Engineer: How does an antibody grip a surface where greasy side chains lie among charges and exposed backbone? That is the problem at this site on UPF0386 protein Bind_1628, from Beijerinckia indica subsp. indica. The binder is an Fv, numbered sequentially along each chain.

The target: MNISRSEQRVLHVLAQGGYVRHQRADNGRILDVLCFTRDGHVLADCTLEVFVKLRRKRLIESKASSPYRISDKGRRSVRAQLDNR

The starting binder: VH: QVQLVQSGAEVKKPGASVKVSCKASGYTSTFYLMHWVRQAPGQGLEWMGYILMSSDVTNYHQNFKDRVTMTRDTSISTAYMELSRLRSDDTAVYYCARLQYPNGRARGFGPWGQGTTVTVSS VL: DIVMSQSPSSLSASVGDRVTITCKSSQSLTGLFSDKNLLAWYQQKPGKSPKLLIYWASSLQSGVPDRFSGSGSGTDFTLTISSLQPEDFATYYCQQYKYLYTFGQGTKLEIK

This is the structural model for those sequences.
């Protein structure tokens, strides 16, 4: 699976307990995102494009309309990237 | 066109609290961070913290964590910053500001409110 | 916190002069997720709130005259005004937004 540098860095933040809050349109499409570290710092460069790619790859998930967090697949992908360096 | 209008100047005694308001107009969404930054007379700018207008999520700078409370009332598009146990070195102009964050990419602060002067003197 | 140091603290210059102001950070401001430098410049006139001039170290904010430019990377940054105008009398601040938000102490620009 190809995971860009930007995607890997966001996943690393999420693996440390971070999360992505989002705004939806009436039709359910996500319009905007804010990516937070565990400590509540807002990442200065977490684009909607990166978020969409992570979600499409099922590396992040939301349960019951909660903020997006790293999935089990995402956690395995982060460990694999760190080990293969 | 987005504008931030703050409450008027305040004069307080040491030990009191002050609550500054910041009303946003021209916004169609509450999905943004409102930041608070202060400037003591003749000094530079000091970031105090933020609130996410849609959910009450806050983050305070360590220097203010024990004394600051940031709240909001989305029905009137207004953020509040309350600073307690005031001392003379809290005399400053207090600004609200929005972080420009188009498509998840921060660009810096703007627009800013006009500032609220808080004077703490005995 | 990331410490921001500006130089000089003040300067005087004439209309038409080229002016440079420098800013140094205690840590690299290169973004974790991009090659962007997370550094902004602001102008503040007496009695007014700050105005964003430059973001990402070198990108000009909409509506700002192109005589303003920013350069630098990592820890060393420069704001340049290529031909001073009378309305450029102000104090200028750099600001990092890589980890929280800290500002330089400011540079007061006086027009002769």

Analyst: Every structure and every shift in binding here is a prediction, with no measurement behind it. Each mutant is built on and compared with the best design so far, called the reference.

Engineer: Tell me whether heavy-chain N103T with light-chain S34H leaves binding better or worse.

Analyst: Neither; predicted binding is about equal, so the reference stays. In CDR-L1, Ser34 hydrogen-bonds to target Asp45, whereas histidine lies against target Arg5 and Arg9 and bonds to the latter. Heavy-chain position 103 only grazes the target either way. One polar contact may simply replace another.

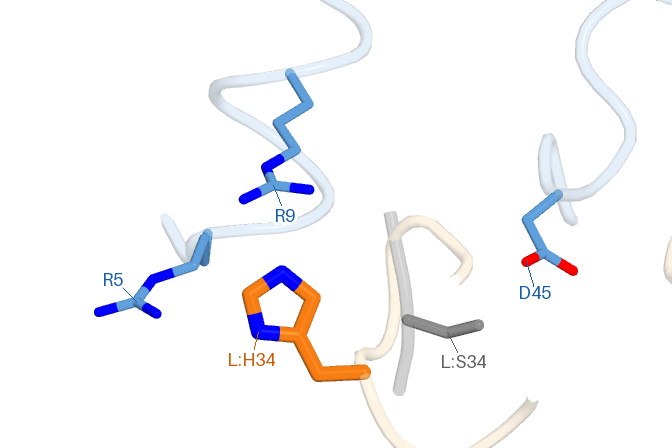
Light-chain S34H, with the old side chain gray, the new one orange, and target Arg5, Arg9 and Asp45 blue. Each close-up shows one of several predicted models, with close polar atoms joined by dashes; the discussion ignores those that don't recur across predictions.

Engineer: Any binding benefit from heavy-chain Y101Q and N103G?

Analyst: Yes, a slight predicted benefit, and this becomes the reference. In CDR-H3, Gln101 loses much of tyrosine's packing but still touches target Leu34 and bonds to the Leu43 backbone. Gly103 forms backbone hydrogen bonds with target Asp32 and Leu48. Glycine's flexibility may let the loop settle closer, though neither change can be credited alone.

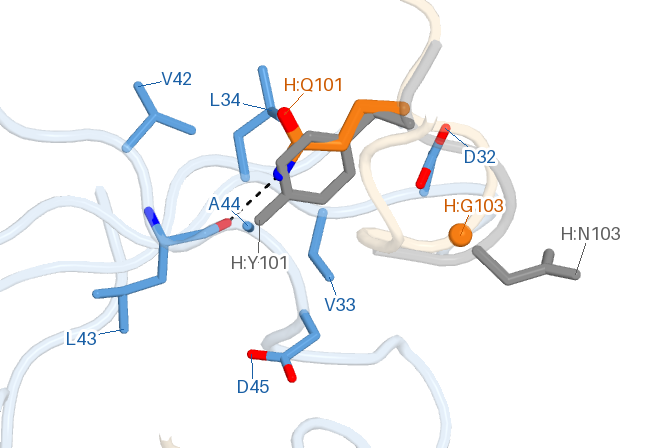
Heavy-chain Y101Q and N103G near target Asp32, Leu34 and Leu43.

Engineer: Assume light-chain Y101F is introduced. Is binding predicted to drop?

Analyst: No, it's predicted to rise slightly, so the change is kept. This CDR-L3 tyrosine has no stable target contact, while phenylalanine brushes target Val42. Heavy-chain Tyr50 also gains a bond to that valine's backbone. Removing the hydroxyl may suit this nonpolar spot.

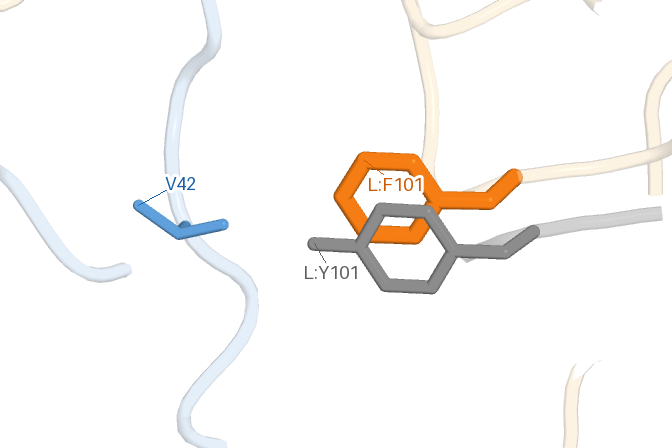
Light-chain Y101F beside target Val42.

Engineer: What would you expect from heavy-chain Y50I and V57I?

Analyst: Expect far weaker binding. In the reference's CDR-H2, Tyr50 rests on target Phe36 and Val42 and bonds to the backbone of Gly40 and Val42, while Val57 meets target Arg21. The mutant cannot be placed reliably, so its contacts are unknown. Losing tyrosine's ring and hydroxyl is a plausible cause, but V57I may contribute.

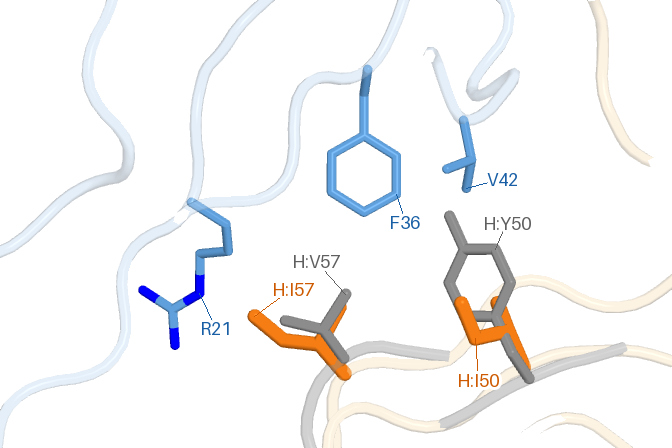
Heavy-chain Y50I and V57I, with the old binder laid onto the new pose near target Arg21, Phe36 and Val42.

Engineer: If heavy-chain Y50M were the only difference from the reference, would binding remain the same?

Analyst: No, it's predicted to decrease. Methionine still reaches target Val42 but loses Phe36 and the hydrogen bonds to the target backbone. Polar contacts gained elsewhere don't compensate, which suggests that hydrophobic bulk alone is insufficient here.

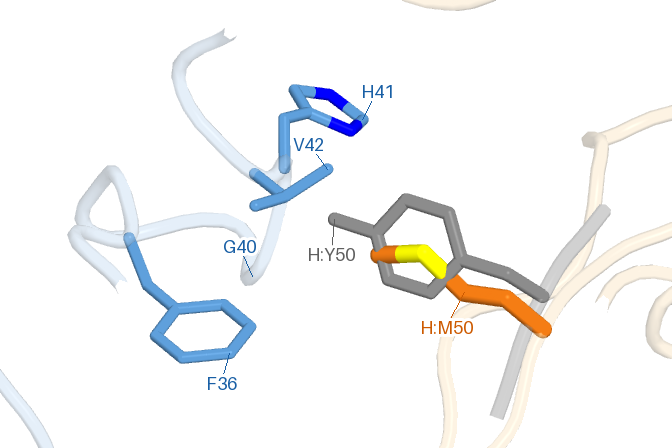
Heavy-chain Y50M with target Phe36, Gly40, His41 and Val42.

Engineer: Is heavy-chain A106I with light-chain T30V likely to hurt the interaction?

Analyst: No, it's predicted to stay about the same, and neither is kept. At this CDR-H3 position, alanine and isoleucine both touch target Ala44 and pair with its backbone, so the extra bulk seems to add little. Position 30 in CDR-L1 makes no lasting contact as either residue.

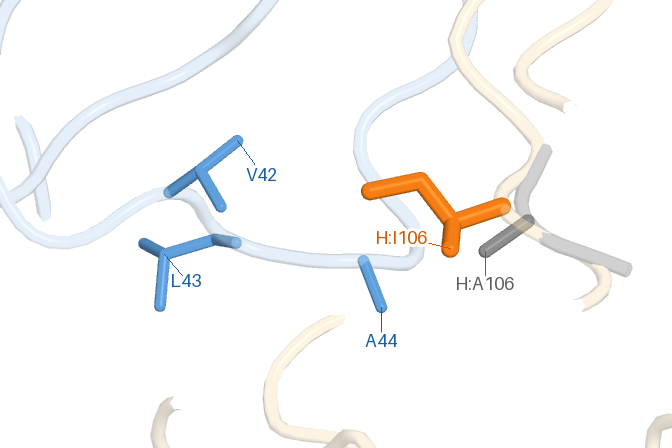
Heavy-chain A106I beside target Val42, Leu43 and Ala44.

Engineer: Do heavy-chain V57I and G104L leave binding better or worse?

Analyst: Far worse, by prediction. Position 57 touches target Arg21 as before. In CDR-H3, Leu104 gains contact with target Leu48 but gives up glycine's backbone bond to Asp32. Heavy-chain Gln101, Gly103 and Ala106 also lose bonds to the target backbone. I infer that leucine disturbs the loop's fit, although V57I is not cleared.

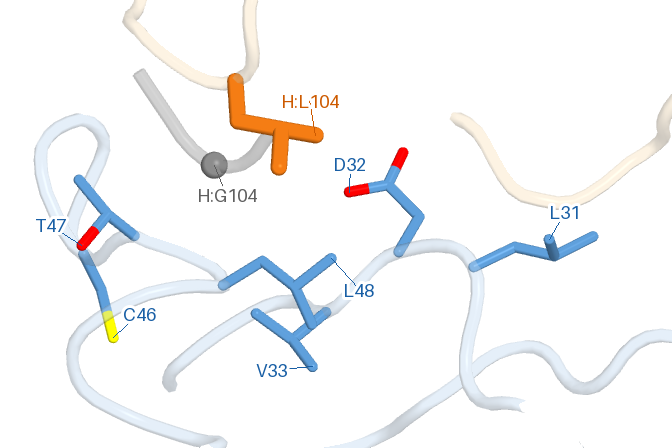
Heavy-chain G104L near target Asp32, Cys46 and Leu48.

Engineer: Any benefit from heavy-chain S29N with light-chain F33S?

Analyst: No predicted benefit and no harm, so the reference stands. In CDR-H1, asparagine preserves serine's bond to target Gln23. In CDR-L1, Phe33 lies against target Asp45; serine keeps that contact and adds hydrogen bonds to target Ser6, Asp45 and Thr47, partly through its backbone. Such bonds may only repay the cost of displacing water.

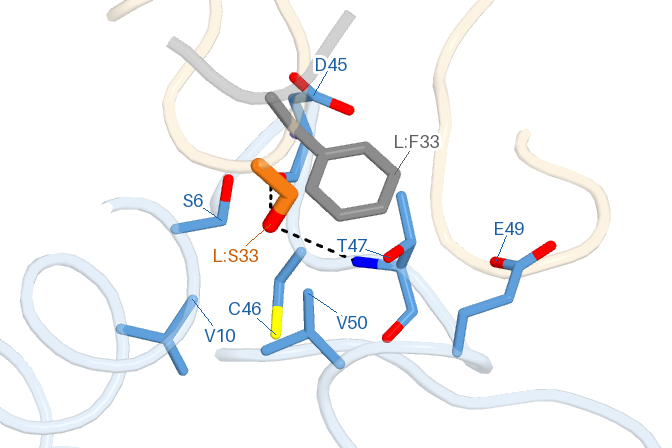
Light-chain F33S with target Ser6, Asp45 and Thr47.

Engineer: Assume heavy-chain Q101F and light-chain Y99S go in. Does predicted binding drop?

Analyst: No, it's predicted to stay level, and neither carries forward. Phenylalanine exchanges glutamine's bond to the target Leu43 backbone for packing against Asp32 and Leu34, perhaps an even trade. In CDR-L3, Tyr99 has no persistent contact in the reference, and serine only skims target His41.

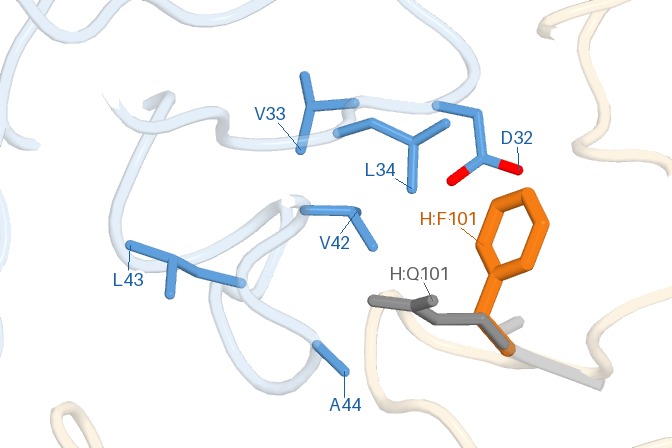
Heavy-chain Q101F near target Asp32, Leu34 and Leu43.

Engineer: What would you expect from heavy-chain Q101L alone?

Analyst: Expect roughly unchanged binding, with no new reference. Leucine also forfeits the bond to target Leu43 and leans on Leu34, while heavy-chain Asn59 and Gly104 gain bonds to the target backbone. Glutamine's hydrogen bond therefore looks replaceable.

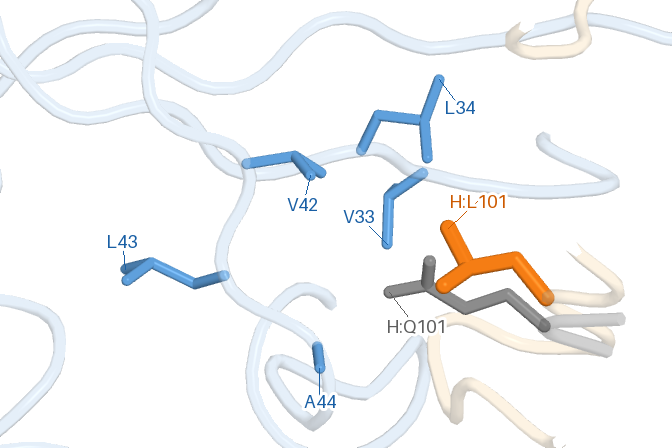
Heavy-chain Q101L beside target Leu34 and Leu43.

Engineer: If heavy-chain F31L and light-chain Y99F were the only differences, would binding remain the same?

Analyst: No, computed binding decreases. In CDR-H1, Phe31 spans target Arg21 to Gln23 on one strand and Asp32 to Leu34 on another, and leucine reaches the same residues. Light-chain Phe99 gains contact with target His41 as light-chain Leu100 loses it. These contacts don't explain the decline.

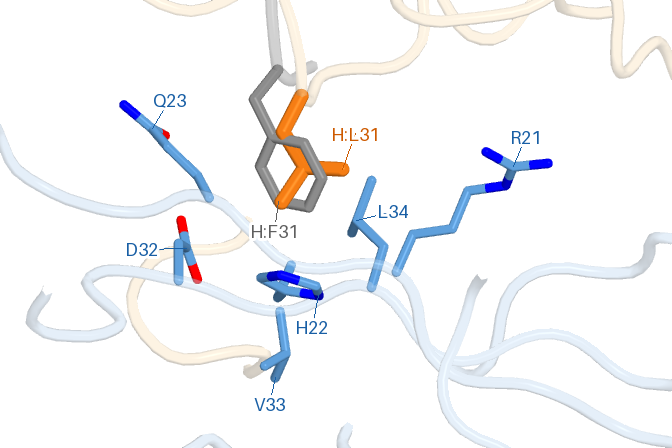
Heavy-chain F31L against target Arg21 to Gln23 and Asp32 to Leu34.

Engineer: Is heavy-chain F31L by itself likely to hurt?

Analyst: Yes, it's predicted to hurt, so Phe31 stays. Leucine again has the same target neighbours, but now the loss can be assigned to this change. A broad, flat ring probably fits across the strands more snugly than a branched side chain.

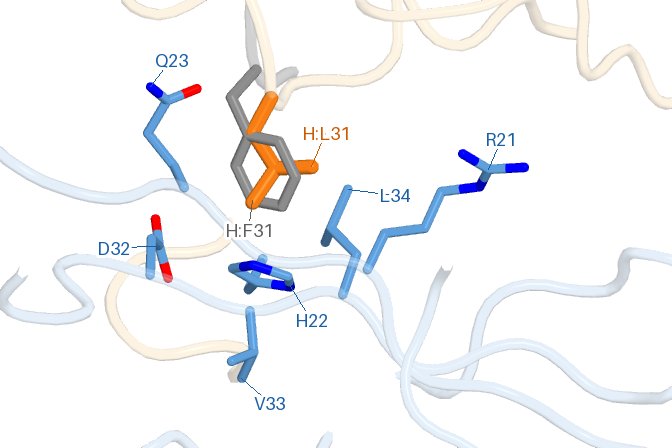
Heavy-chain F31L with target Arg21, His22, Gln23, Asp32, Val33 and Leu34.

Engineer: Tell me whether light-chain F33S and F101I leave the antibody gripping the target better or worse than the reference does.

Analyst: Worse, in the prediction. Ser33 again adds hydrogen bonds to target Ser6 and Asp45, while Ile101 loses phenylalanine's faint contact with target Val42. Since F33S is tolerated in its earlier pairing, suspicion falls on F101I, though it is not isolated.

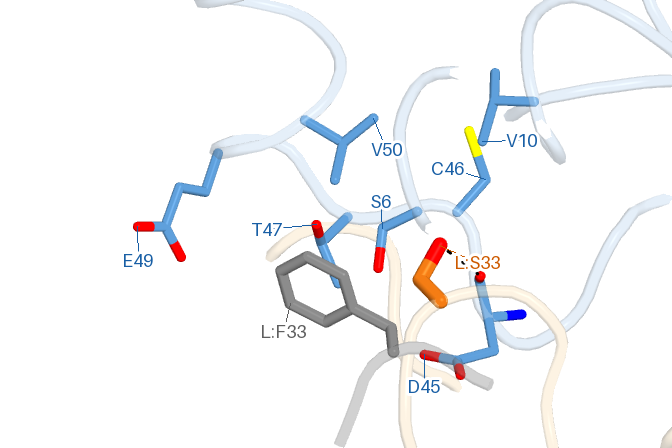
Light-chain F33S near target Ser6, Val10 and Asp45.

Engineer: Any benefit from heavy-chain G104L with R105Y?

Analyst: None; the pair is a predicted liability. Tyr105 keeps arginine's contact with target Thr47 and adds Asp45. Leu104 loses glycine's bond to target Asp32 and only grazes Cys46 and Thr47. Bonds to the backbone of target Leu43 and Leu48 disappear in both G104L mutants, which suggests that the loop's shape depends on glycine here.

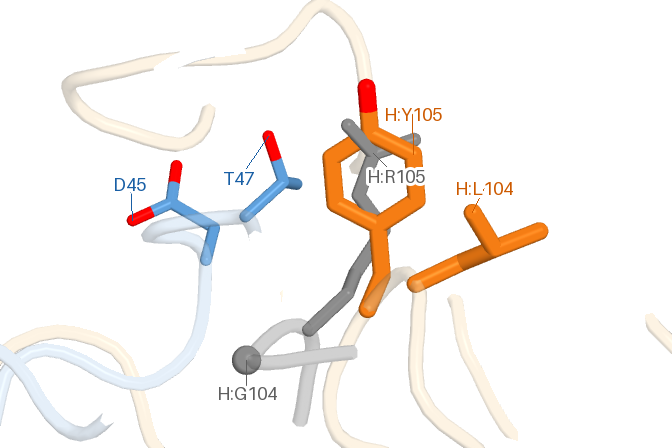
Heavy-chain G104L and R105Y, with the old binder laid onto the new pose near target Asp45 and Thr47.

Engineer: Assume heavy-chain S55G and R105S are introduced. Is binding predicted to drop?

Analyst: No, it's predicted to rise, and both are kept. Position 55 in CDR-H2 just brushes target Arg21 before and after. Ser105 gives up arginine's packing against target Thr47 and hardly reaches Ala44. The contacts don't account for the gain; smaller residues might let either loop settle more easily.

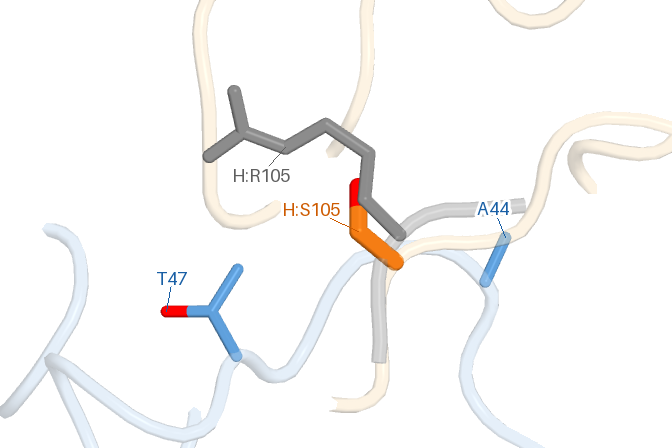
Heavy-chain R105S near target Ala44 and Thr47.

Engineer: Which design comes out best overall?

Analyst: That last mutant, carrying heavy-chain S55G, Y101Q, N103G and R105S with light-chain Y101F. Its predicted binding is far better than the start's, with moderate confidence in the modelled interface.

Its sequence: VH: QVQLVQSGAEVKKPGASVKVSCKASGYTSTFYLMHWVRQAPGQGLEWMGYILMSGDVTNYHQNFKDRVTMTRDTSISTAYMELSRLRSDDTAVYYCARLQQPGGSARGFGPWGQGTTVTVSS VL: DIVMSQSPSSLSASVGDRVTITCKSSQSLTGLFSDKNLLAWYQQKPGKSPKLLIYWASSLQSGVPDRFSGSGSGTDFTLTISSLQPEDFATYYCQQYKYLFTFGQGTKLEIK

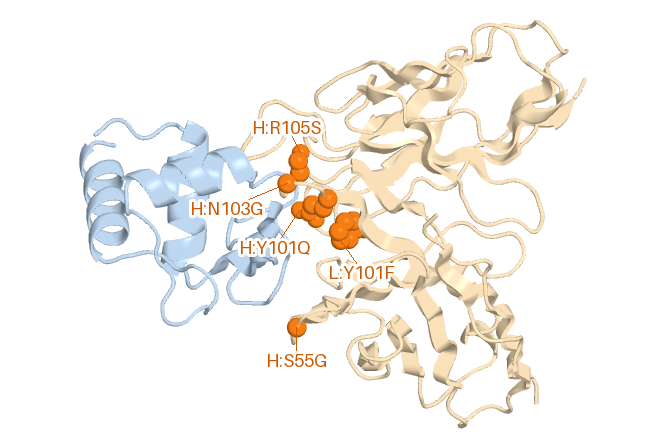
The whole final complex, with the target pale blue, the binder pale orange, and side chains that differ from the start as orange spheres.

Engineer: So what does this target want from a binder?

Analyst: The predictions favor two heavy-chain aromatics: Phe31 lying across the target's strands, and Tyr50, which combines packing on target Val42 with hydrogen bonds to the nearby backbone. They also favor small residues in CDR-H3, where Gly103, Gly104 and Ala106 use their backbones to bond with target Asp32, Val33, Ala44 and Leu48. Heavy-chain Gly55 and Ser105 are supported only as a pair. At light-chain position 101, phenylalanine has a slight edge over tyrosine.

Heavy-chain position 101 is more forgiving, accepting polar or hydrophobic side chains, and extra hydrogen bonds from CDR-L1 bring no evident gain. The predictions argue against aliphatic replacements for heavy-chain Phe31 and Tyr50. Less certainly, because these appear only in pairs, they disfavor heavy-chain G104L and V57I and light-chain F101I.